The target is the STAS/SEC14 domain-containing protein of Pontibacter korlensis, or possibly one domain of it.

Target sequence: MLPSETTLSYHLDLARRTIFSGWRSQTESEAYRGGMLQVADLISKNHIEYWLYNASKFTAPDLSDQAWTLEVLGPLLAETELKKIAVLVPEDVFLQAVAEGVRSKAENIFYGKIIMENFLDQQSAEDWLLSGS

Starting minibinder sequence: DKELESIIEAFEEALNLFIKFVFEFFEKSEKSPVTPEEFKEFRENVKDYIDILDNILDIYEKYLEKLAKQ

In silico complex, binder last:
Amino acid sequence: MLPSETTLSYHLDLARRTIFSGWRSQTESEAYRGGMLQVADLISKNHIEYWLYNASKFTAPDLSDQAWTLEVLGPLLAETELKKIAVLVPEDVFLQAVAEGVRSKAENIFYGKIIMENFLDQQSAEDWLLSGS
Amino acid sequence: DKELESIIEAFEEALNLFIKFVFEFFEKSEKSPVTPEEFKEFRENVKDYIDILDNILDIYEKYLEKLAKQ
């Protein structure tokens, strides 16, 4: 039983070039980073253009995991065909504020190539993510 | 008002974490010299906490805008 191996959940809708991902449980840094690298690999190999990331039940990673995400994962995603990321954030106001910080910094990495938006509601996220597709 | 209470609680939580982080850094620095690299990391983390606090204030501002429309 290694929680890191079983914590990532994902679903591919290849007809719409979309990946849905989330977490089954709270994750440690190793599982978080491993899961995010797996998603980046899936995005690259399957020519994914749209990513719905469900972080609504996930506690924010520590500051080093946030830095890792922006400094390592961000550039990897910028080399893929990804166009839009919709993030489902927790209802907790503190965690919403943390997520907005990540979103704002990601814009500096993507330069408009990938658009990232945060949502509290699944339907709103899906509507935005897949509008015009 | 539960929405306002949630905003205040989030700000207090973020502020307390920030204060603890700063205190721990300076307490450590009194025991041994901080390297330039360690100080650079500290400055970046301070910016992150300030950004979180500011994002909570953005949420509060939107709450006030909703009240103004009533």

All structures here are predicted, and the binding verdicts are computed from them rather than measured.

## Positions 6, 10 and 48

Is predicted binding enhanced by the binder mutations S6M, A10M and D48W? No, greatly diminished. In the starting design, Ser6 grazes target Val93, Ala10 rests against target Val93 and Phe94, and Asp48 touches target Leu63 and forms a salt bridge with target Lys105. The mutant cannot be placed reliably. Crowding or the loss of that bridge could be responsible, and the starting design remains the incumbent.

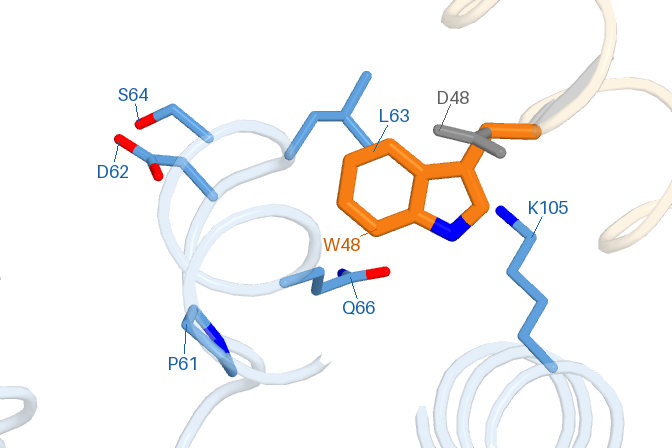
D48W laid onto the earlier pose near target Leu63 and Lys105, with the old side chain gray, the new one orange and target residues blue. Each close-up shows one of several predicted models, with close polar atoms joined by dashes; the text follows the consensus of the predictions, so the two can differ.

## Position 55

Might N55Q be expected to bind more poorly? Yes, poorer binding is expected. Binder Asn55 hydrogen-bonds to the backbone of target Ala97 and lies against Ala97 and Glu100. Glutamine keeps the packing but loses the bond, probably because its extra methylene moves the amide out of position.

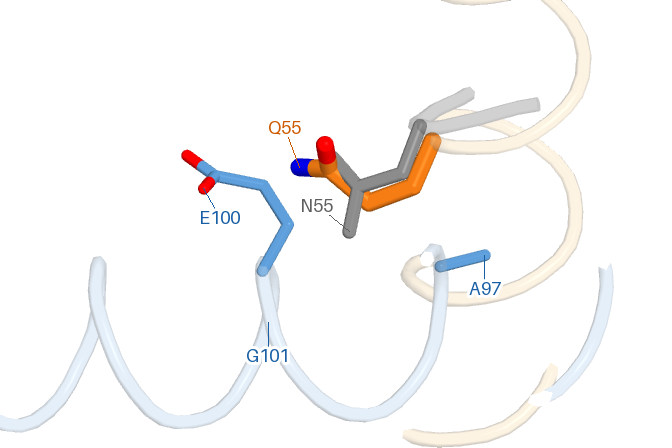
N55Q beside target Ala97, Glu100 and Gly101.

## Position 56

Should I expect I56L to boost binding? No, expect about the same. Binder Ile56 touches target Ala97, and leucine reaches target Val93 as well. Either hydrophobic shape seems to suit the site, and the incumbent keeps isoleucine.

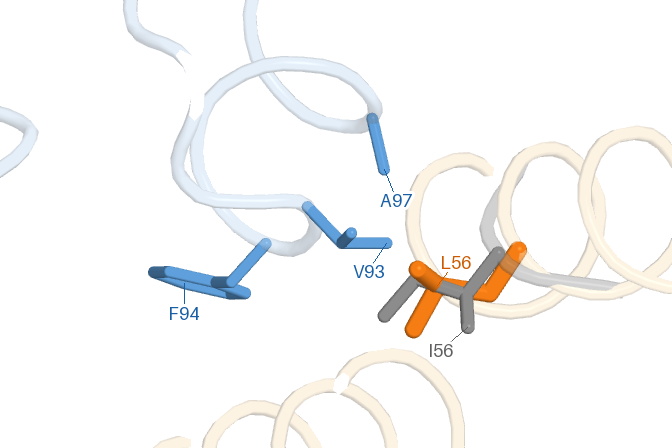
I56L with target Val93, Phe94 and Ala97.

## Position 13

Does E13K send predicted binding up, down or nowhere? Up. Binder Glu13, on the first helix, leans on target Phe94 but puts a negative charge near target Asp92. Lysine keeps the contact with the ring and removes the like-charge pairing. No salt bridge appears, so relief of repulsion is the likely benefit. This mutant becomes the incumbent.

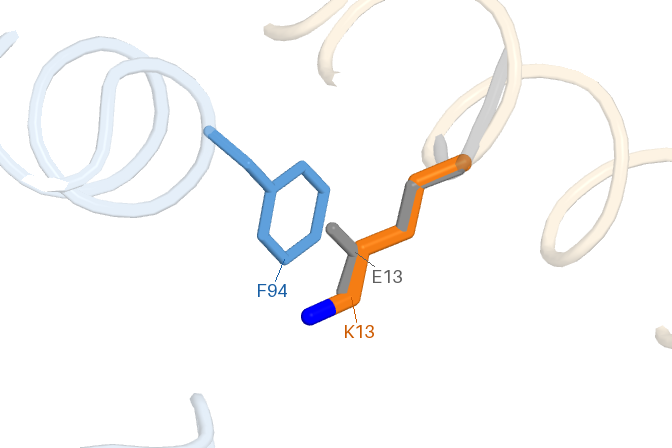
E13K next to target Phe94.

## Positions 7, 14 and 59

Do I7W, A14V and I59H enhance modelled binding? No, they diminish it sharply. In the incumbent, Ile7 brushes target Val93, Ile59 sits against it, and Ala14 meets target Phe94. The mutant has no dependable placement. Added bulk or histidine's polarity may disturb this hydrophobic patch, but the effects cannot be separated.

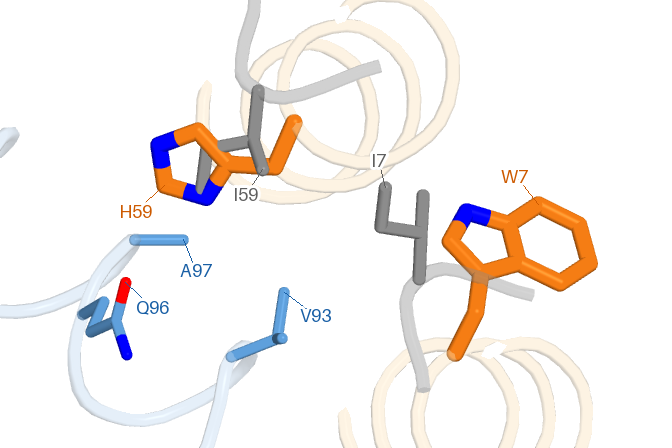
I59H and I7W around target Val93, Gln96 and Ala97.

## Positions 10, 13 and 56

Might A10G, K13R and I56L together be expected to weaken binding? Yes, it should be weaker. Binder Arg13 stays on target Phe94 and adds a salt bridge to Asp92 and a hydrogen bond to the backbone of target Thr59. Binder Leu56 again reaches Val93, and Ile59 picks up Ala97. Gly10, however, loses alanine's hold on Val93 and only skims Phe94. Since I56L alone changes little, the missing methyl group is a plausible cause, though arginine is not cleared.

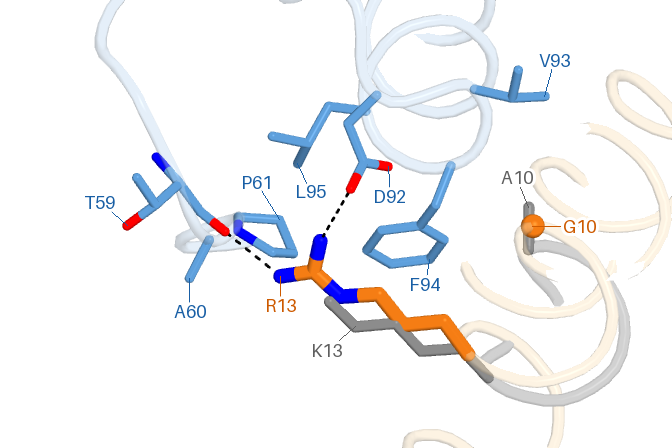
K13R and A10G near target Thr59, Asp92, Val93 and Phe94.

## Positions 10, 48 and 49

Should I expect a boost from A10R, D48E and Y49D? No, expect a steep decline. The incumbent's Ala10 meets target Val93 and Phe94, its Asp48 pairs with Lys105, and its Tyr49 covers Leu63. The prediction finds no trustworthy arrangement for the mutant. Glutamate preserves the charge at 48, but the other mutations put charges where hydrophobic target residues were covered, which is probably costly.

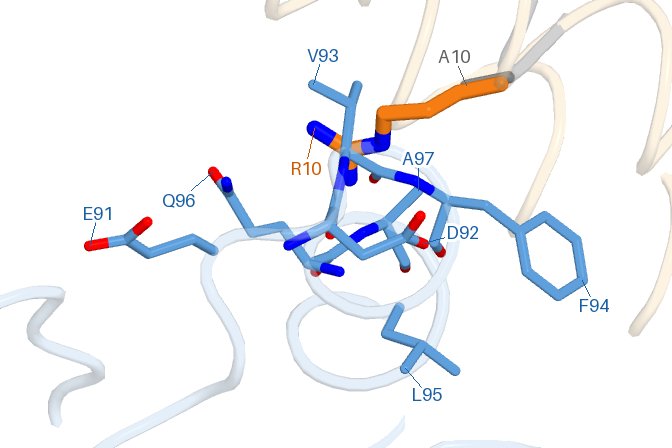
A10R laid onto the earlier pose, near target Asp92, Val93 and Phe94.

## Positions 14, 17 and 49

Up, down or flat: where do A14G, L17A and Y49W take predicted binding? Down. Binder Ala14 and Leu17 both touch target Phe94, whereas Gly14 hardly reaches it and Ala17 has no lasting contact. Binder Trp49 keeps tyrosine's contact with Leu63 and extends to Phe94, while Lys13 gains a salt bridge to Asp92. These gains may not make up for losing leucine's cover of the ring, although no mutation is isolated.

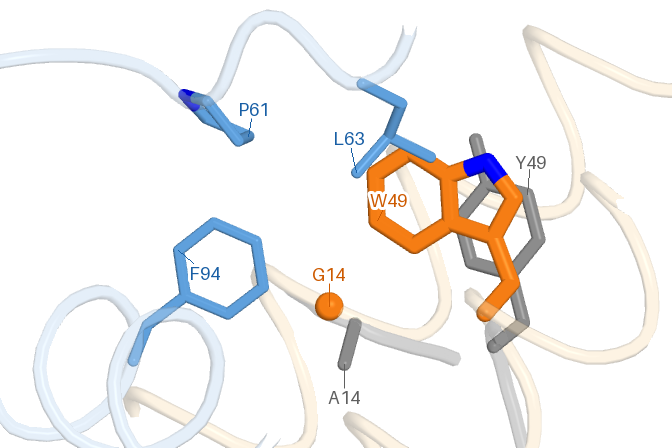
Y49W and A14G with target Pro61, Leu63 and Phe94.

## Positions 52 and 55

Is computed binding enhanced by I52R and N55P? No, it is severely diminished. On the binder's second helix, Ile52 nestles against target Phe94 and Val98, and Asn55 bonds to the Ala97 backbone. No credible complex emerges for the mutant. Arginine brings charge to a hydrophobic site, while proline removes the side-chain amide and tends to kink helices, so either could explain the result.

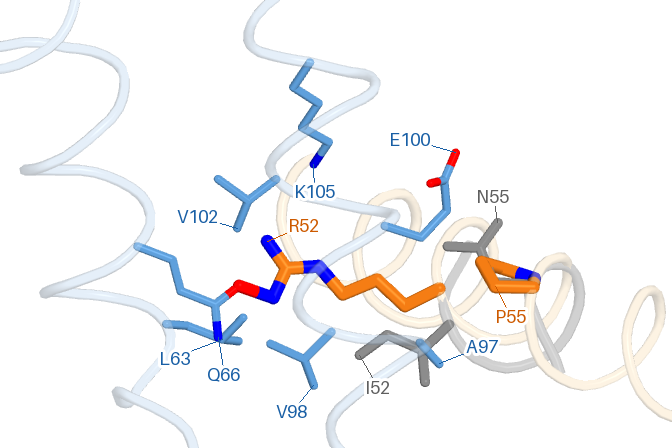
I52R and N55P facing target Ala97, Val98 and Glu100.

## Positions 13, 55 and 56

Might the K13F, N55T and I56M mutant be expected to bind more poorly? Yes, much more poorly. Binder Phe13 retains the contact with target Phe94 but gives up the positive charge near Asp92. Met56 adds Phe94 to its contact with Ala97. Thr55 still touches target Ala97 and Glu100 but lacks the backbone hydrogen bond. That loss echoes N55Q and probably contributes, without necessarily explaining the whole drop.

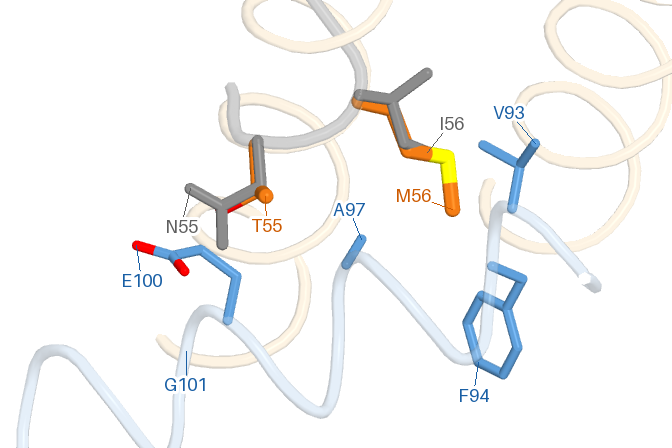
N55T and I56M beside target Phe94, Ala97 and Glu100.

## Position 59

Should I expect I59L to strengthen binding? No, expect a decline. Binder Ile59 rests on target Val93, which leucine only grazes. The two are equal in size and similarly hydrophobic, so moving the branch point seems to be what loosens the fit.

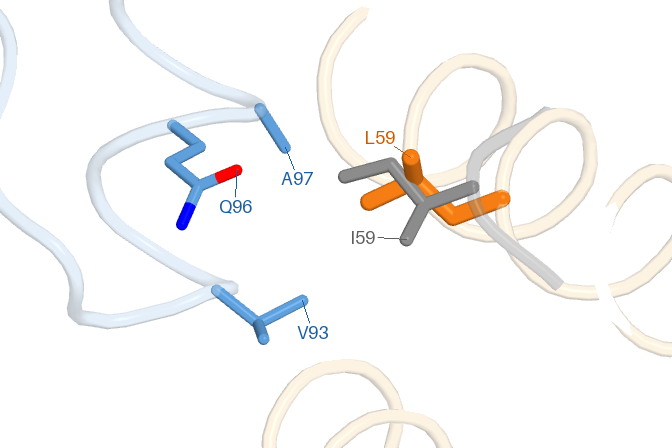
I59L near target Val93, Gln96 and Ala97.

## Positions 6, 14 and 49

With S6I, A14M and Y49F, is predicted binding up, down or flat? Far down. Binder Ile6 engages target Val93 more fully than serine, Met14 and Phe49 keep the contacts with target Phe94 and Leu63 respectively, and Lys13 forms a salt bridge with Asp92. These contacts do not explain the fall. Methionine may be too bulky at 14, or the tyrosine hydroxyl may matter, but both are guesses.

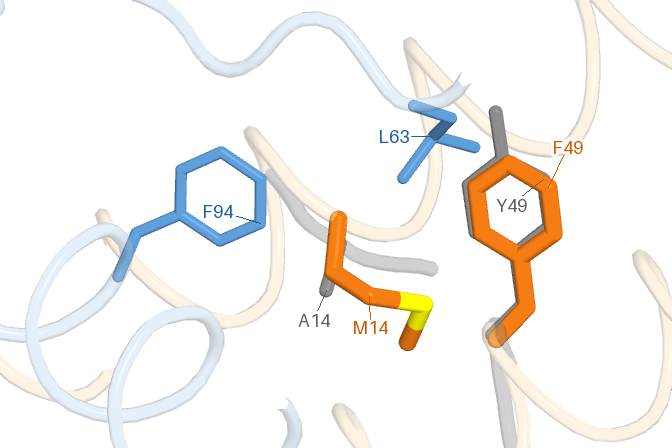
A14M and Y49F with target Leu63 and Phe94.

## Positions 6, 18 and 48

Do S6M, F18L and D48T enhance predicted binding? Yes, they do. Binder Met6 settles against target Val93, which serine only brushed. Thr48 trades aspartate's salt bridge for a hydrogen bond to the same target Lys105, and also touches Leu63. Neither residue at binder position 18 contacts the target consistently. Extra hydrophobic contact plausibly helps, though no mutation can take sole credit. All three enter the incumbent, which suggests that S6M alone did not sink the first mutant.

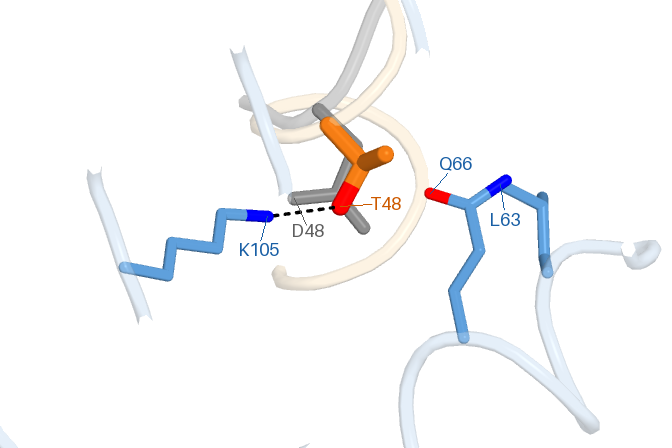
D48T among target Leu63, Gln66 and Lys105.

## Positions 48 and 52

Might T48S and I52L be expected to reduce binding? Yes, poorer binding is expected. Binder Ser48 keeps the hydrogen bond to target Lys105 but, lacking threonine's methyl group, lets go of Leu63. Binder Leu52 keeps Phe94 and Val98 and adds Ala97, which Ile59 now touches too. The lost Leu63 contact is a reasonable suspect, though leucine's shape could also be at fault.

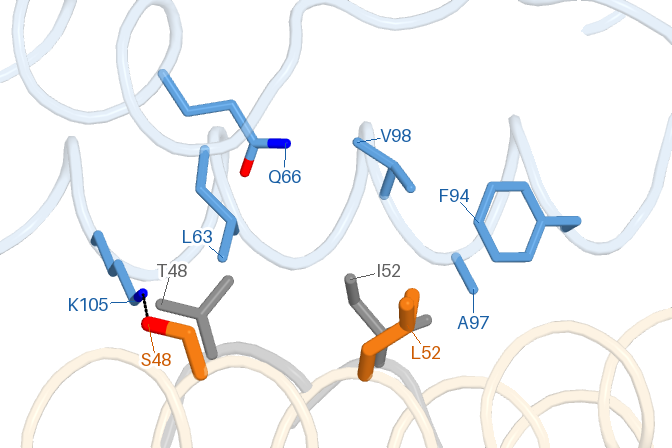
I52L and T48S near target Leu63, Phe94, Val98 and Lys105.

## Positions 14 and 61

Should I expect A14G and E61K to boost binding? Yes, a boost is likely. Binder Gly14 largely gives up alanine's contact with target Phe94, while Ile52 gains target Ala97. Binder position 61 makes no persistent contact before or after. Glycine might let the helices seat differently, or lysine might suit the target's net negative charge, but the contacts do not settle it. Both mutations join the incumbent. A14G also appears in an earlier, weaker mutant, so glycine is no guarantee of a gain.

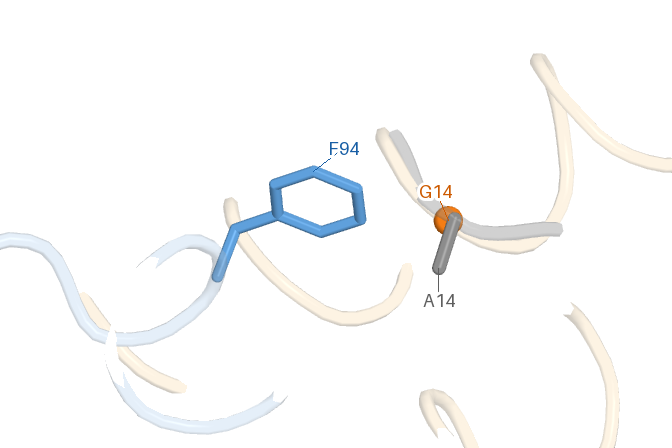
A14G beside target Phe94.

## Positions 36 and 59

Do P36E and I59F move predicted binding up, move it down or leave it flat? Roughly flat. Binder position 36 stays clear of the target. Phe59 keeps target Val93 and spreads onto Gln96 and Ala97, but binder Ile7 loses its contact with Val93. Gain and loss may cancel, and the incumbent stands.

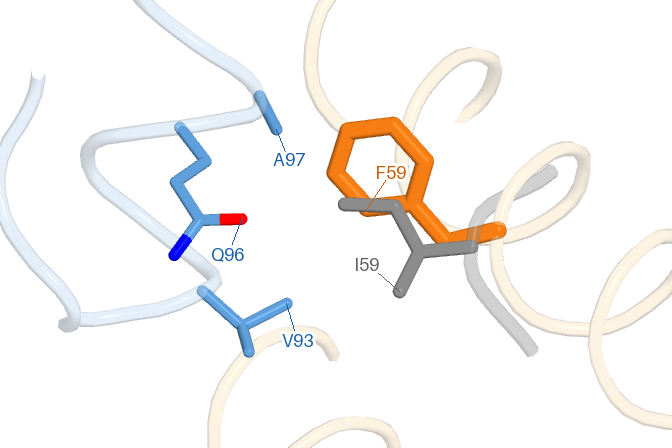
I59F against target Val93, Gln96 and Ala97.

## Positions 24 and 47

Is modelled binding enhanced by E24D and K47Q? No, it is essentially unaltered. Neither binder position engages the target steadily, so shortening one acidic side chain and removing one positive charge presumably matter little. Neither mutation is kept.

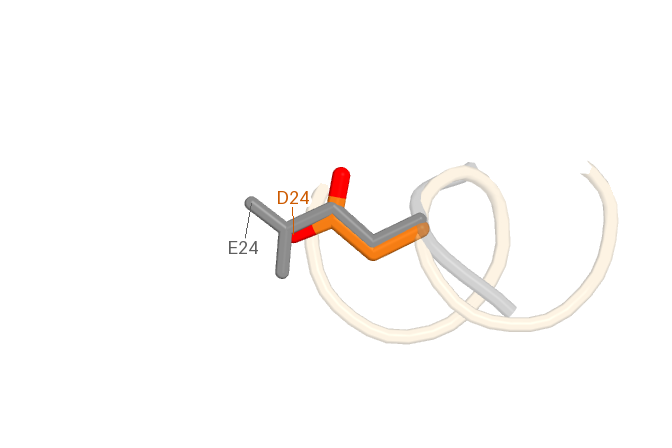
E24D, with no target residue close enough to draw.

## What the predictions favor

The best design carries S6M, E13K, A14G, F18L, D48T and E61K. It has a confidently modelled interface and is predicted to bind far better than the start.

Final sequence: DKELEMIIEAFEKGLNLLIKFVFEFFEKSEKSPVTPEEFKEFRENVKTYIDILDNILDIYKKYLEKLAKQ

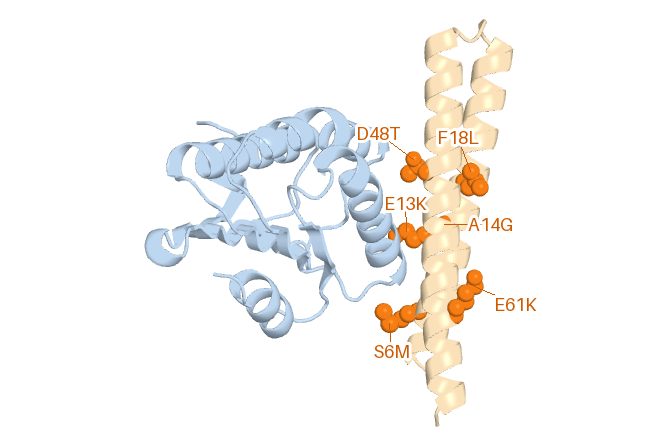
The final complex, with the target pale blue, the binder pale orange and side chains that differ from the start as orange spheres.

The predictions favor close hydrophobic cover of target Val93, Phe94, Ala97 and Val98. Binder Met6, Ile7, Ala10 and Ile59 surround Val93, while Ala10, Lys13, Leu17 and Ile52 meet Phe94. Ile52 also reaches Val98 and joins Ile56 on Ala97. Position 56 accepts leucine, but position 59 prefers isoleucine to it. Small residues appear to suit 10 and 14, with alanine retained at 10 and glycine at 14.

Among polar positions, the models favor Asn55 for its hydrogen bond to the target's Ala97 backbone, and lysine over glutamate at 13, near target Asp92. Binder Thr48 seems well suited to bonding with target Lys105 while helping Asn45 and Tyr49 cover target Leu63.

They disfavor replacing Asn55, and they disfavor combinations that enlarge 10 or 14, trim Leu17, or put charge at 10, 49 or 52, although individual blame there is uncertain. Added contacts alone are a poor guide, since even a salt bridge to target Asp92 appears in mutants predicted to bind worse.